# A minibinder for RodA, mutation by mutation

Our target is the rod shape-determining protein RodA, from Gammaproteobacteria.

Target sequence: MAMGLTLMGWTALSGLSSNAVAGEMSPSMAGAKVYISNLKDGQSVAPTFKIKFAIEGMKVAPAGTKEKHTGHHHLLIDLAQSPALGQPLPSNANVKHFGKGQTETELTLSPGKHTLQLLLGNYAHVPHSPAVMSQKITITVK

Starting binder: SLEGLTVDQIGDILDDLIYAGFRKLMMAFIERSRKREAEAAKGGPEALERVKAENRAEKDRIVEEYARMREELLRLEAEAKAA

In silico complex, binder last:
């Protein structure tokens, strides 16, 4: 007189979700930050100007470098929608790659208002999880 | 439009093309791997884990090829600048 036990399997096999496996995501450090260090929200600039990128809590490494807690900057220009996570970022007029580990660049934009935002990407140009993304700022190009 | 460009400018164009090719392959891989894992899950946890391991190996090959192409481009840029 005894019924069989219900097997309650604890599986520690989970890693990331199935979407994350397909997404190539790398973990970010708690408190990791990126920000544009030489421009303020609302600033006016000449059509060609320098922009500088700062990072805290993680290190810059070139694309293709599989070191823990590293990445390289991507600059989002005039993006209305956040980029899809879990996949490589596009390379186009709205998303510039700094895959050699650059922390600054000279940028030329048309007159008018533009938005700028930084996003860190791993060795495969995939945003980290959680994403390391700056505040979006708006500048006016004269 | 390549005429009159510096070595650095040509390198940047080639880097963008290499990245575009890598991204296309990776996006196709991501979609294919999702479908394979969803189907394998019907066969139980052992079948799913086998497919996940195969997917990881394919991903690693794509990423390693990208890294090789980037290293080669950087090498060629350095040689062109040294000449």
């Amino acid at each position: 007189m005894a019924m069989g036990l219900t097997l309650m399997g604890w599986t520690a096999l989970s890693g990331l979700s199935s979407n994350a496996v397909a997404g190539e995501m790398s973990p970010s450090m708690a408190g990791a930050k990126v920000y544009i260090s030489n421009l303020k929200d609302g600033q006016s600039v000449a059509p060609t100007f320098k922009i500088k990128f700062a990072i805290e809590g993680m290190k810059v490494a070139p694309a293709g470098t599989k070191e823990k807690h590293t990445g390289h900057h991507h600059l989002l220009i005039d993006l209305a929608q956040s980029p899809a996570l879990g996949q490589p970022l596009p390379s186009n007029a709205n998303v510039k790659h700094f895959g050699k580990g650059q922390t600054e660049t000279e940028l030329t934009l048309s007159p008018g208002k533009h938005t700028l935002q930084l996003l860190l990407g791993n060795y495969a140009h995939v945003p980290h999880s959680p994403a390391v993304m700056s505040q979006k700022i708006t500048i006016t190009v004269k | 439009s390549l005429e009159g460009l510096t070595v650095d400018q040509i390198g940047d164009i080639l880097d963008d093309l290499i990245y575009a090719g890598f991204r296309k392959l990776m996006m196709a891989f991501i979609e294919r791997s999702r479908k394979r894992e969803a189907e394998a899950a019907k066969g139980g946890p052992e079948a799913l884990e086998r497919v996940k391991a195969e997917n990881r190996a394919e991903k690693d090959r794509i990423v390693e090829e990208y890294a090789r192409m980037r290293e080669e481009l950087l090498r060629l840029e350095a040689e062109a600048k040294a000449a």

Every structure and binding effect here is computed, and would need experiments to confirm it.

## Trial 1: R70M

We begin on the binder's second helix, where Arg70 rests on the target's Ala63 and hydrogen-bonds to the backbones of Ala63 and Gly99. Introducing R70M increases predicted affinity, giving us a new lead. Methionine gives up those bonds but stays against Ala63, while the binder's first helix gains contacts with the target's His97, Lys100 and Gln102. An uncharged side chain may let the helices settle better.

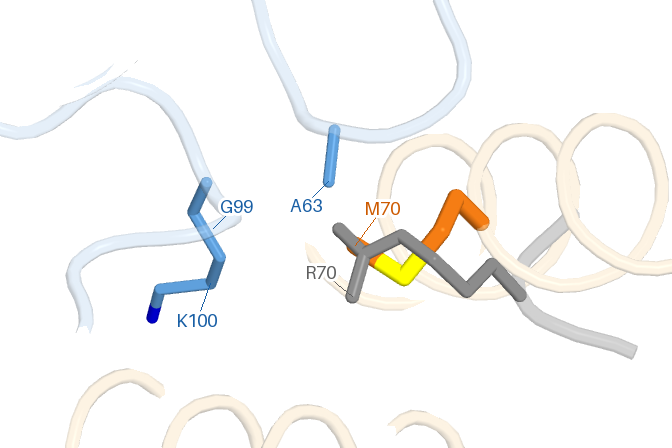
R70M near the target's Ala63, Gly99 and Lys100, with the old side chain gray, the new one orange and target residues blue. These views use one predicted model apiece and draw its polar contacts as dashes; the text follows the consensus of the predictions, so the two can differ.

## Trial 2: D15E

Asp15, on the first helix, hydrogen-bonds to the target's His97 and Gly99 backbone. Following D15E, RodA is predicted to be bound about as well as by the current lead, so we keep aspartate. Glutamate holds the His97 bond but loses the one to Gly99; the extra length seems to buy nothing.

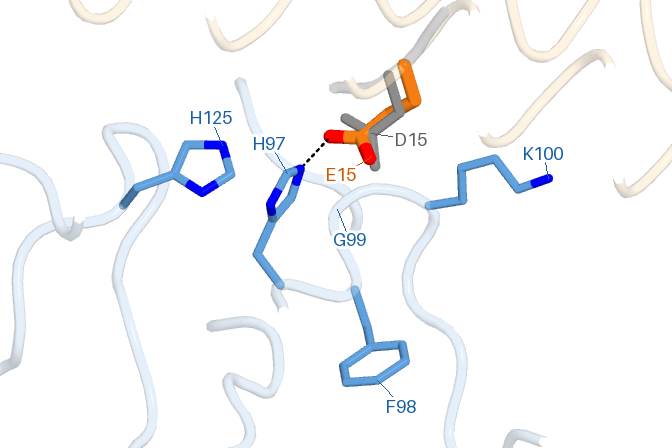
D15E beside the target's His97, Gly99 and Lys100.

## Trial 3: D12F/L48K

The binder's Asp12 forms a salt bridge with the target's Lys100 and a hydrogen bond with Gln102; Leu48 makes no steady contact. With D12F/L48K, affinity will probably decrease, and the lead stands. The binder shifts, and phenylalanine meets the target's Phe98. Losing the polar links is a plausible cause, though we cannot exclude L48K.

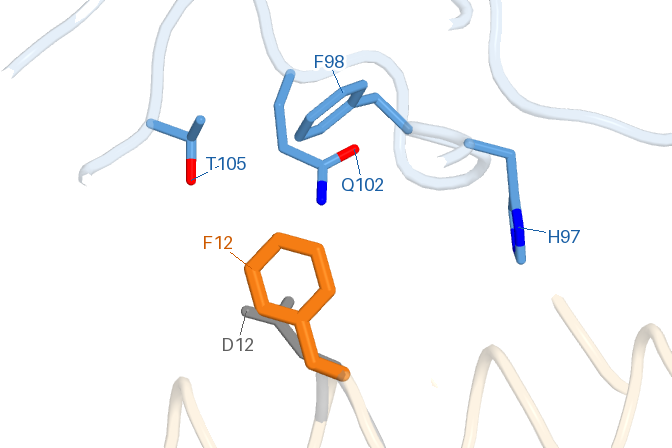
D12F near the target's Phe98 and Gln102, with the old binder overlaid on the new pose.

## Trial 4: K59Y

Lys59, on the second helix, makes a salt bridge with the target's Glu24. The binder with K59Y is predicted to outbind the current lead, and replaces it. Tyrosine lies against the target's Ala22, Glu24 and Tyr123 and hydrogen-bonds to Tyr123, while the binder's Arg56 takes over the salt bridge. The ring likely adds packing at little cost.

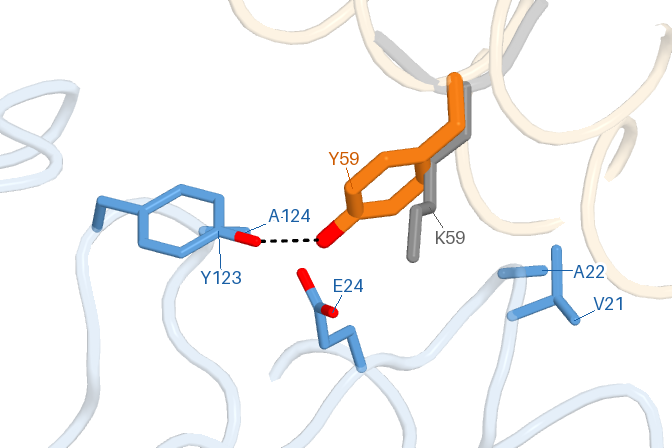
K59Y among the target's Ala22, Glu24 and Tyr123.

## Trial 5: R34K

Arg34, on the first helix, has no lasting contact with RodA. For variant R34K, computed affinity roughly matches the current lead, which we retain. Lysine keeps the charge and also stays clear of the target.

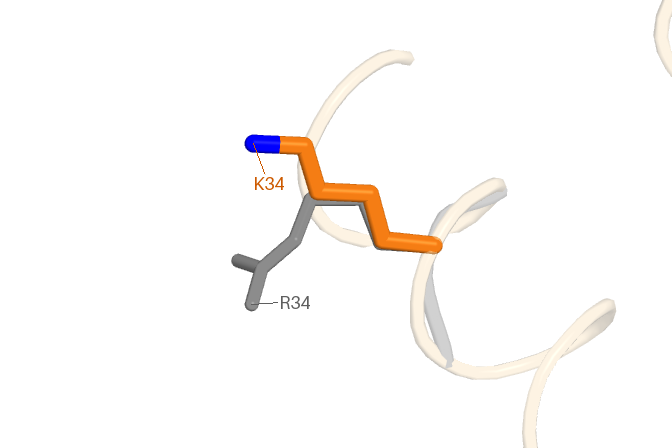
R34K, with the old binder overlaid on the new pose and no target residue close enough to draw.

## Trial 6: Y19I/L74V

The binder's Tyr19 hydrogen-bonds to the target's Leu89 backbone and contacts Ser91, His97 and His125; its Leu74 leans on the target's Pro62 and Lys100. With Y19I/L74V, the binder may well bind far less avidly, so we drop both. Isoleucine reaches only the histidines, and valine loses touch. Either shortened side chain could be responsible.

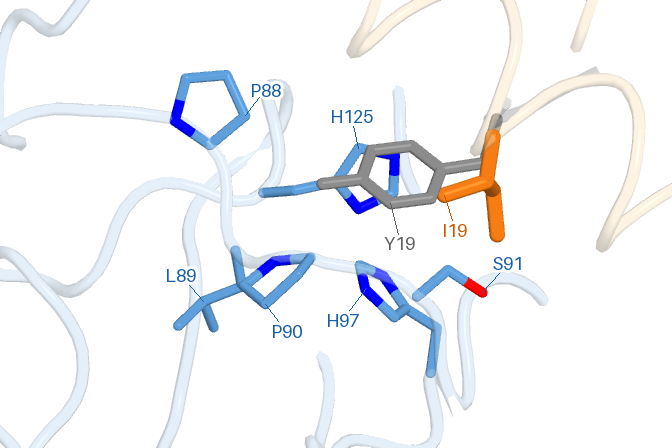
Y19I beside the target's Leu89, Ser91, His97 and His125.

## Trial 7: D60W

Asp60, on the second helix, pairs with the target's Lys66. Introducing D60W sharply decreases predicted affinity, and we keep aspartate. Tryptophan touches the target's Glu24, Lys66 and Tyr123, but the salt bridge goes and the binder shifts. The added surface apparently cannot make up for that disruption.

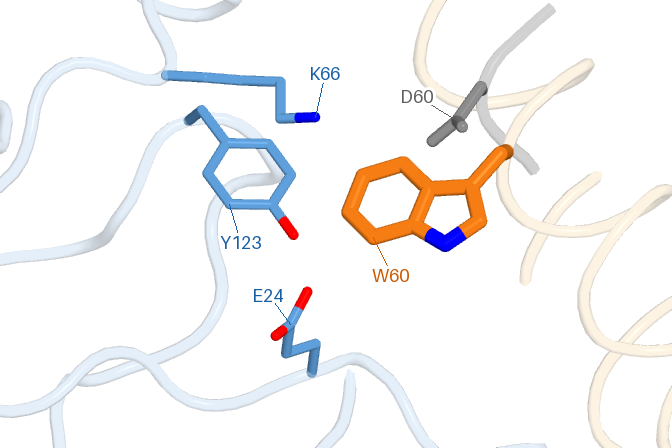
D60W near the target's Glu24, Lys66 and Tyr123.

## Trial 8: I30M

Ile30, on the first helix, sits against the target's Ala22 and Gln87. Following I30M, we expect binding about equal to that of the current lead, which stays. Methionine touches the same residues, suggesting that either hydrophobic shape will serve.

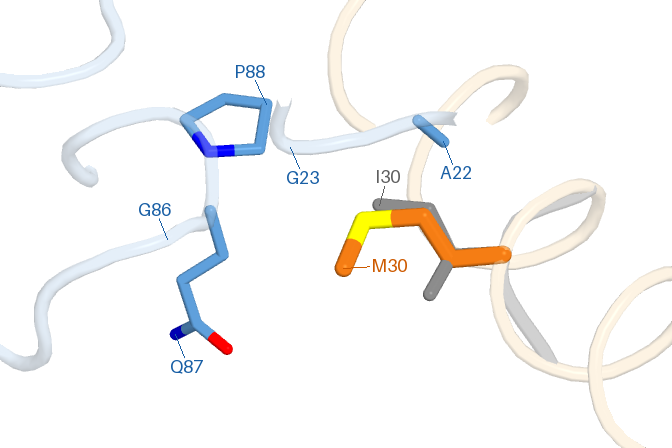
I30M by the target's Ala22 and Gln87, with the old binder overlaid on the new pose.

## Trial 9: G21P/M69Q

Neither Gly21, on the first helix, nor Met69, on the second, steadily touches RodA. With G21P/M69Q, affinity will probably increase, and both go into the lead. The new residues also stay off the target. The binder's Met70 now reaches the target's Gly99, while its Asp15 loses some packing. These contacts do not explain the gain, and we cannot credit either mutation alone.

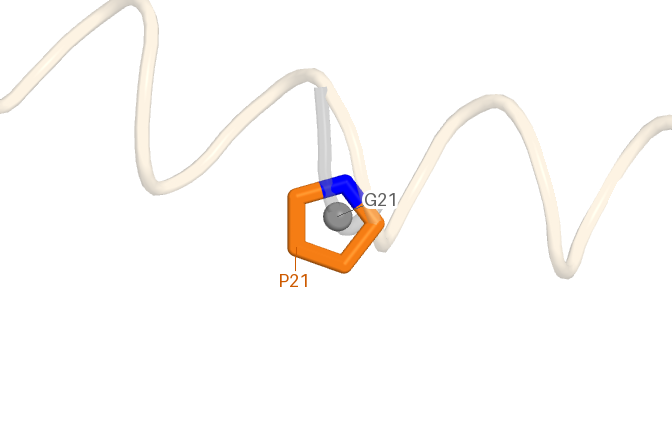
G21P, with no target residue near enough to show.

## Trial 10: M26P

Met26, on the first helix, just grazes the target's Pro88. The binder with M26P is predicted to fall far short of the current lead, and is discarded. No reliable bound arrangement emerges. Proline lacks the backbone NH that helices use for hydrogen bonding, so it may distort this stretch, although the lead accommodates one at position 21.

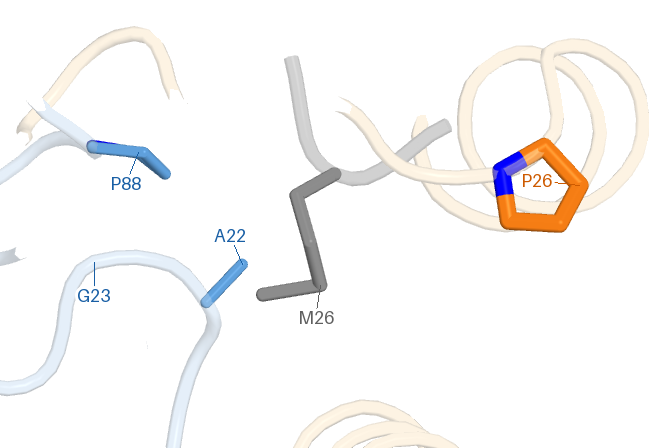
M26P near the target's Pro88, with the variant overlaid on the earlier pose.

## Trial 11: A67L

Ala67, on the second helix, lies against the target's Gly64. For variant A67L, computed affinity falls far below the current lead, so alanine stays. Leucine still touches Gly64, but the binder's Met70 loses the target's Gly99. The larger side chain probably props the helix away from this loop.

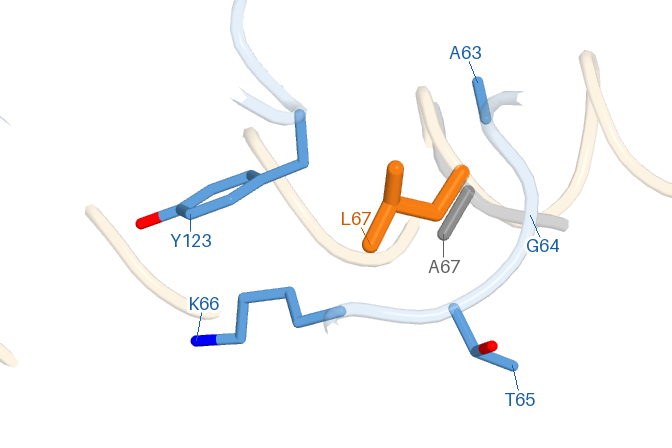
A67L facing the target's Ala63 and Gly64.

## Trial 12: E77N

Glu77, late in the second helix, forms a salt bridge with the target's Lys100. With E77N, the binder may well bind about as before, and the lead is unchanged. Asparagine only brushes Lys100. The bridge seems dispensable, perhaps because the binder's Asp12 also pairs with that lysine.

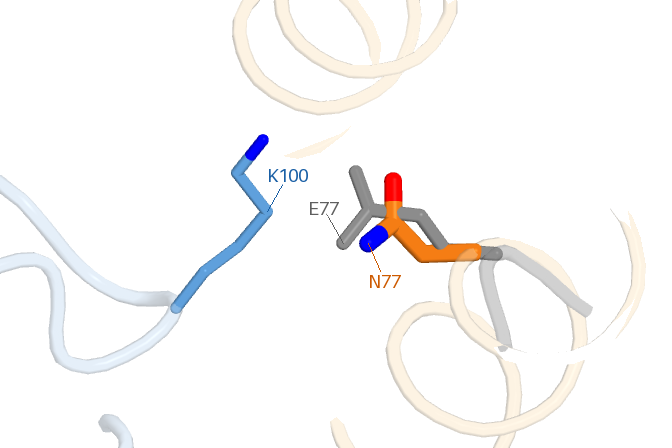
E77N beside the target's Lys100.

## Trial 13: D15E/Y66W

The binder's Asp15 bonds to the target's His97 and Gly99; its Tyr66 covers the target's Ala63, Gly64 and His125, hydrogen-bonding to His125. Introducing D15E/Y66W decreases predicted affinity, so neither is kept. Glutamate loses the His97 bond. Tryptophan leaves Gly64 and trades the His125 bond for one to the target's Tyr123 backbone. We might suspect the bulkier ring, since D15E alone was neutral, but that was in an earlier lead.

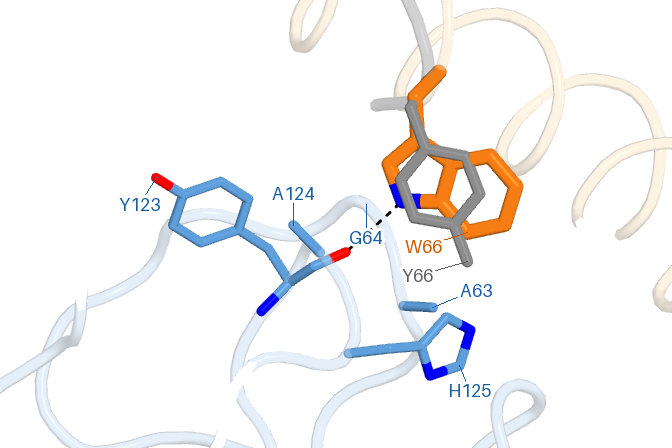
Y66W among the target's Ala63, Gly64, Tyr123 and His125.

## Trial 14: V63D

Val63, on the second helix, rests on the target's Tyr123. Following V63D, RodA is expected to be bound far worse than by the current lead, and we keep valine. The model cannot place this variant with confidence. Burying a charge against an aromatic ring is likely costly.

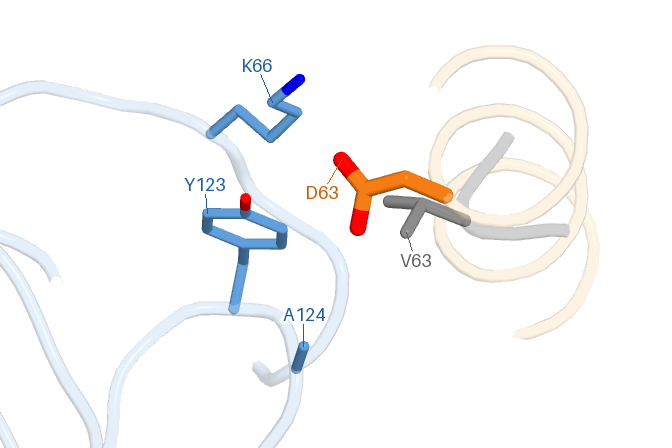
V63D near the target's Tyr123, with the variant overlaid on the earlier pose.

## Trial 15: R56N

Arg56, on the second helix, now only skims the target's Asn19 and Ala20. With R56N, affinity will probably drop steeply, so arginine remains. Asparagine makes no steady contact, and the binder docks differently. Such light contacts do not explain so large a loss.

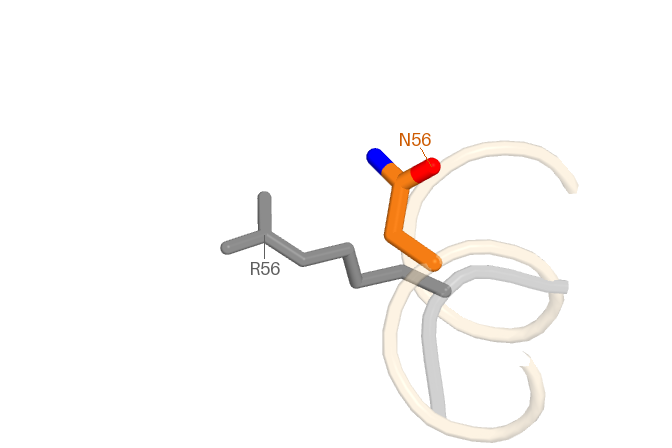
R56N, with the old binder overlaid on the new pose and no target residue within drawing range.

## Trial 16: D8E

Asp8, early in the first helix, makes a backbone hydrogen bond with the target's Lys100. The binder with D8E is predicted to roughly match the current lead, which we keep. The bond survives, presumably because it does not depend on side-chain length.

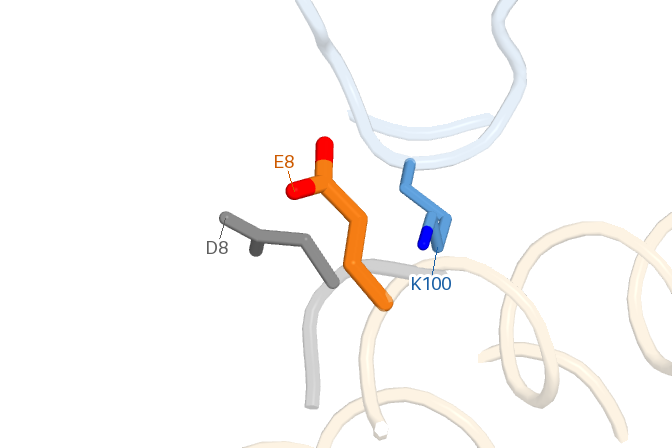
D8E next to the target's Lys100.

## Trial 17: D15N/L74M

The binder's Asp15 bonds to the target's His97 and Gly99, and its Leu74 contacts the target's Pro62 and Lys100. For variant D15N/L74M, computed affinity is far below the current lead, and both are dropped. The binder shifts: asparagine moves to the target's Ser91, while methionine merely grazes Ser91 and His97. Losing either the carboxylate or leucine's fit could account for this.

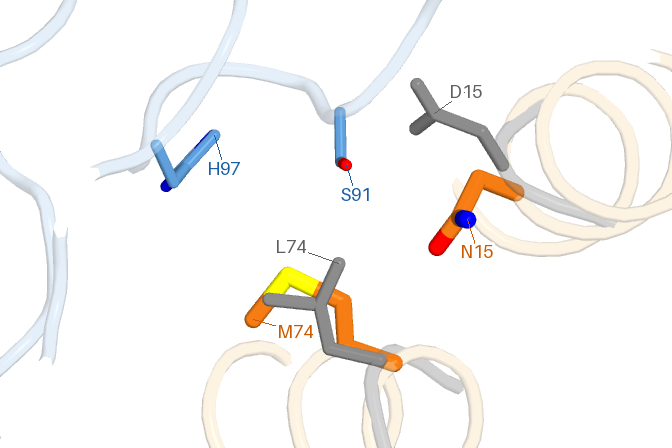
D15N/L74M near the target's Ser91 and His97, with the old binder overlaid on the new pose.

## Trial 18: F22Y/D60V

The binder's Phe22 sits on the target's Ala124, while its Asp60 now only brushes the target's Lys66. With F22Y/D60V, the binder may well bind much less avidly, and the lead stands. Tyrosine hydrogen-bonds to the Ala124 backbone and valine grazes the target's Val21, but the binder shifts, losing bonds to the target's His97, Lys100 and Gln102. Both replacements of Asp60 come with a shift, hinting that it matters, though F22Y may contribute.

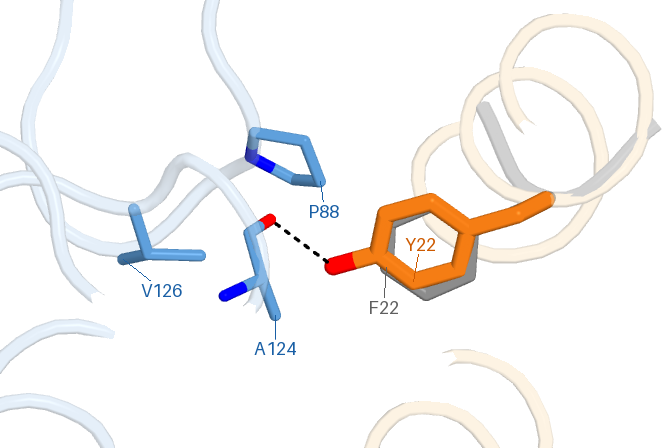
F22Y by the target's Pro88 and Ala124, with the old binder overlaid on the new pose.

## What RodA wants from a binder

Our best design carries G21P/K59Y/M69Q/R70M. It has a confidently modelled interface and is predicted to bind far better than the starting binder.

Final binder: SLEGLTVDQIGDILDDLIYAPFRKLMMAFIERSRKREAEAAKGGPEALERVKAENRAEYDRIVEEYARQMEELLRLEAEAKAA

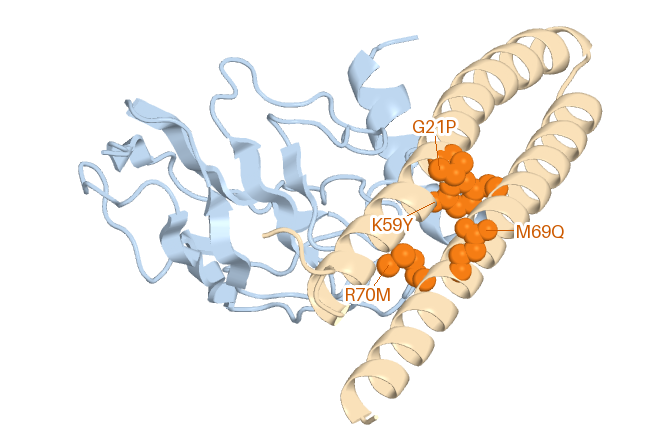
The final complex, with the target pale blue, the binder pale orange and side chains that differ from the start as orange spheres.

On the binder's second helix, the predictions favor tyrosine at 59 and hydrophobic Val63 against the target's Tyr123, then small Ala67 and uncharged Met70 against the loop bearing Ala63 and Gly64. Mutations made in pairs suggest, less firmly, keeping the binder's Tyr19 and Tyr66, which flank the target's His125, along with its Phe22 and Leu74.

On the first helix, they tentatively favor acids at 12 and 15, facing the target's Lys100 and His97. The binder's Arg23 also bonds to the backbone of the target's Pro88 and Leu89, but is untested. Positions 8, 30, 34 and 77 tolerate the modest changes tried.

The predictions argue against charge at binder position 63, bulk at 67, proline at 26, and replacing Arg56 or Asp60, however light their contacts look. Above all, they favor added packing that leaves the binder seated where it is.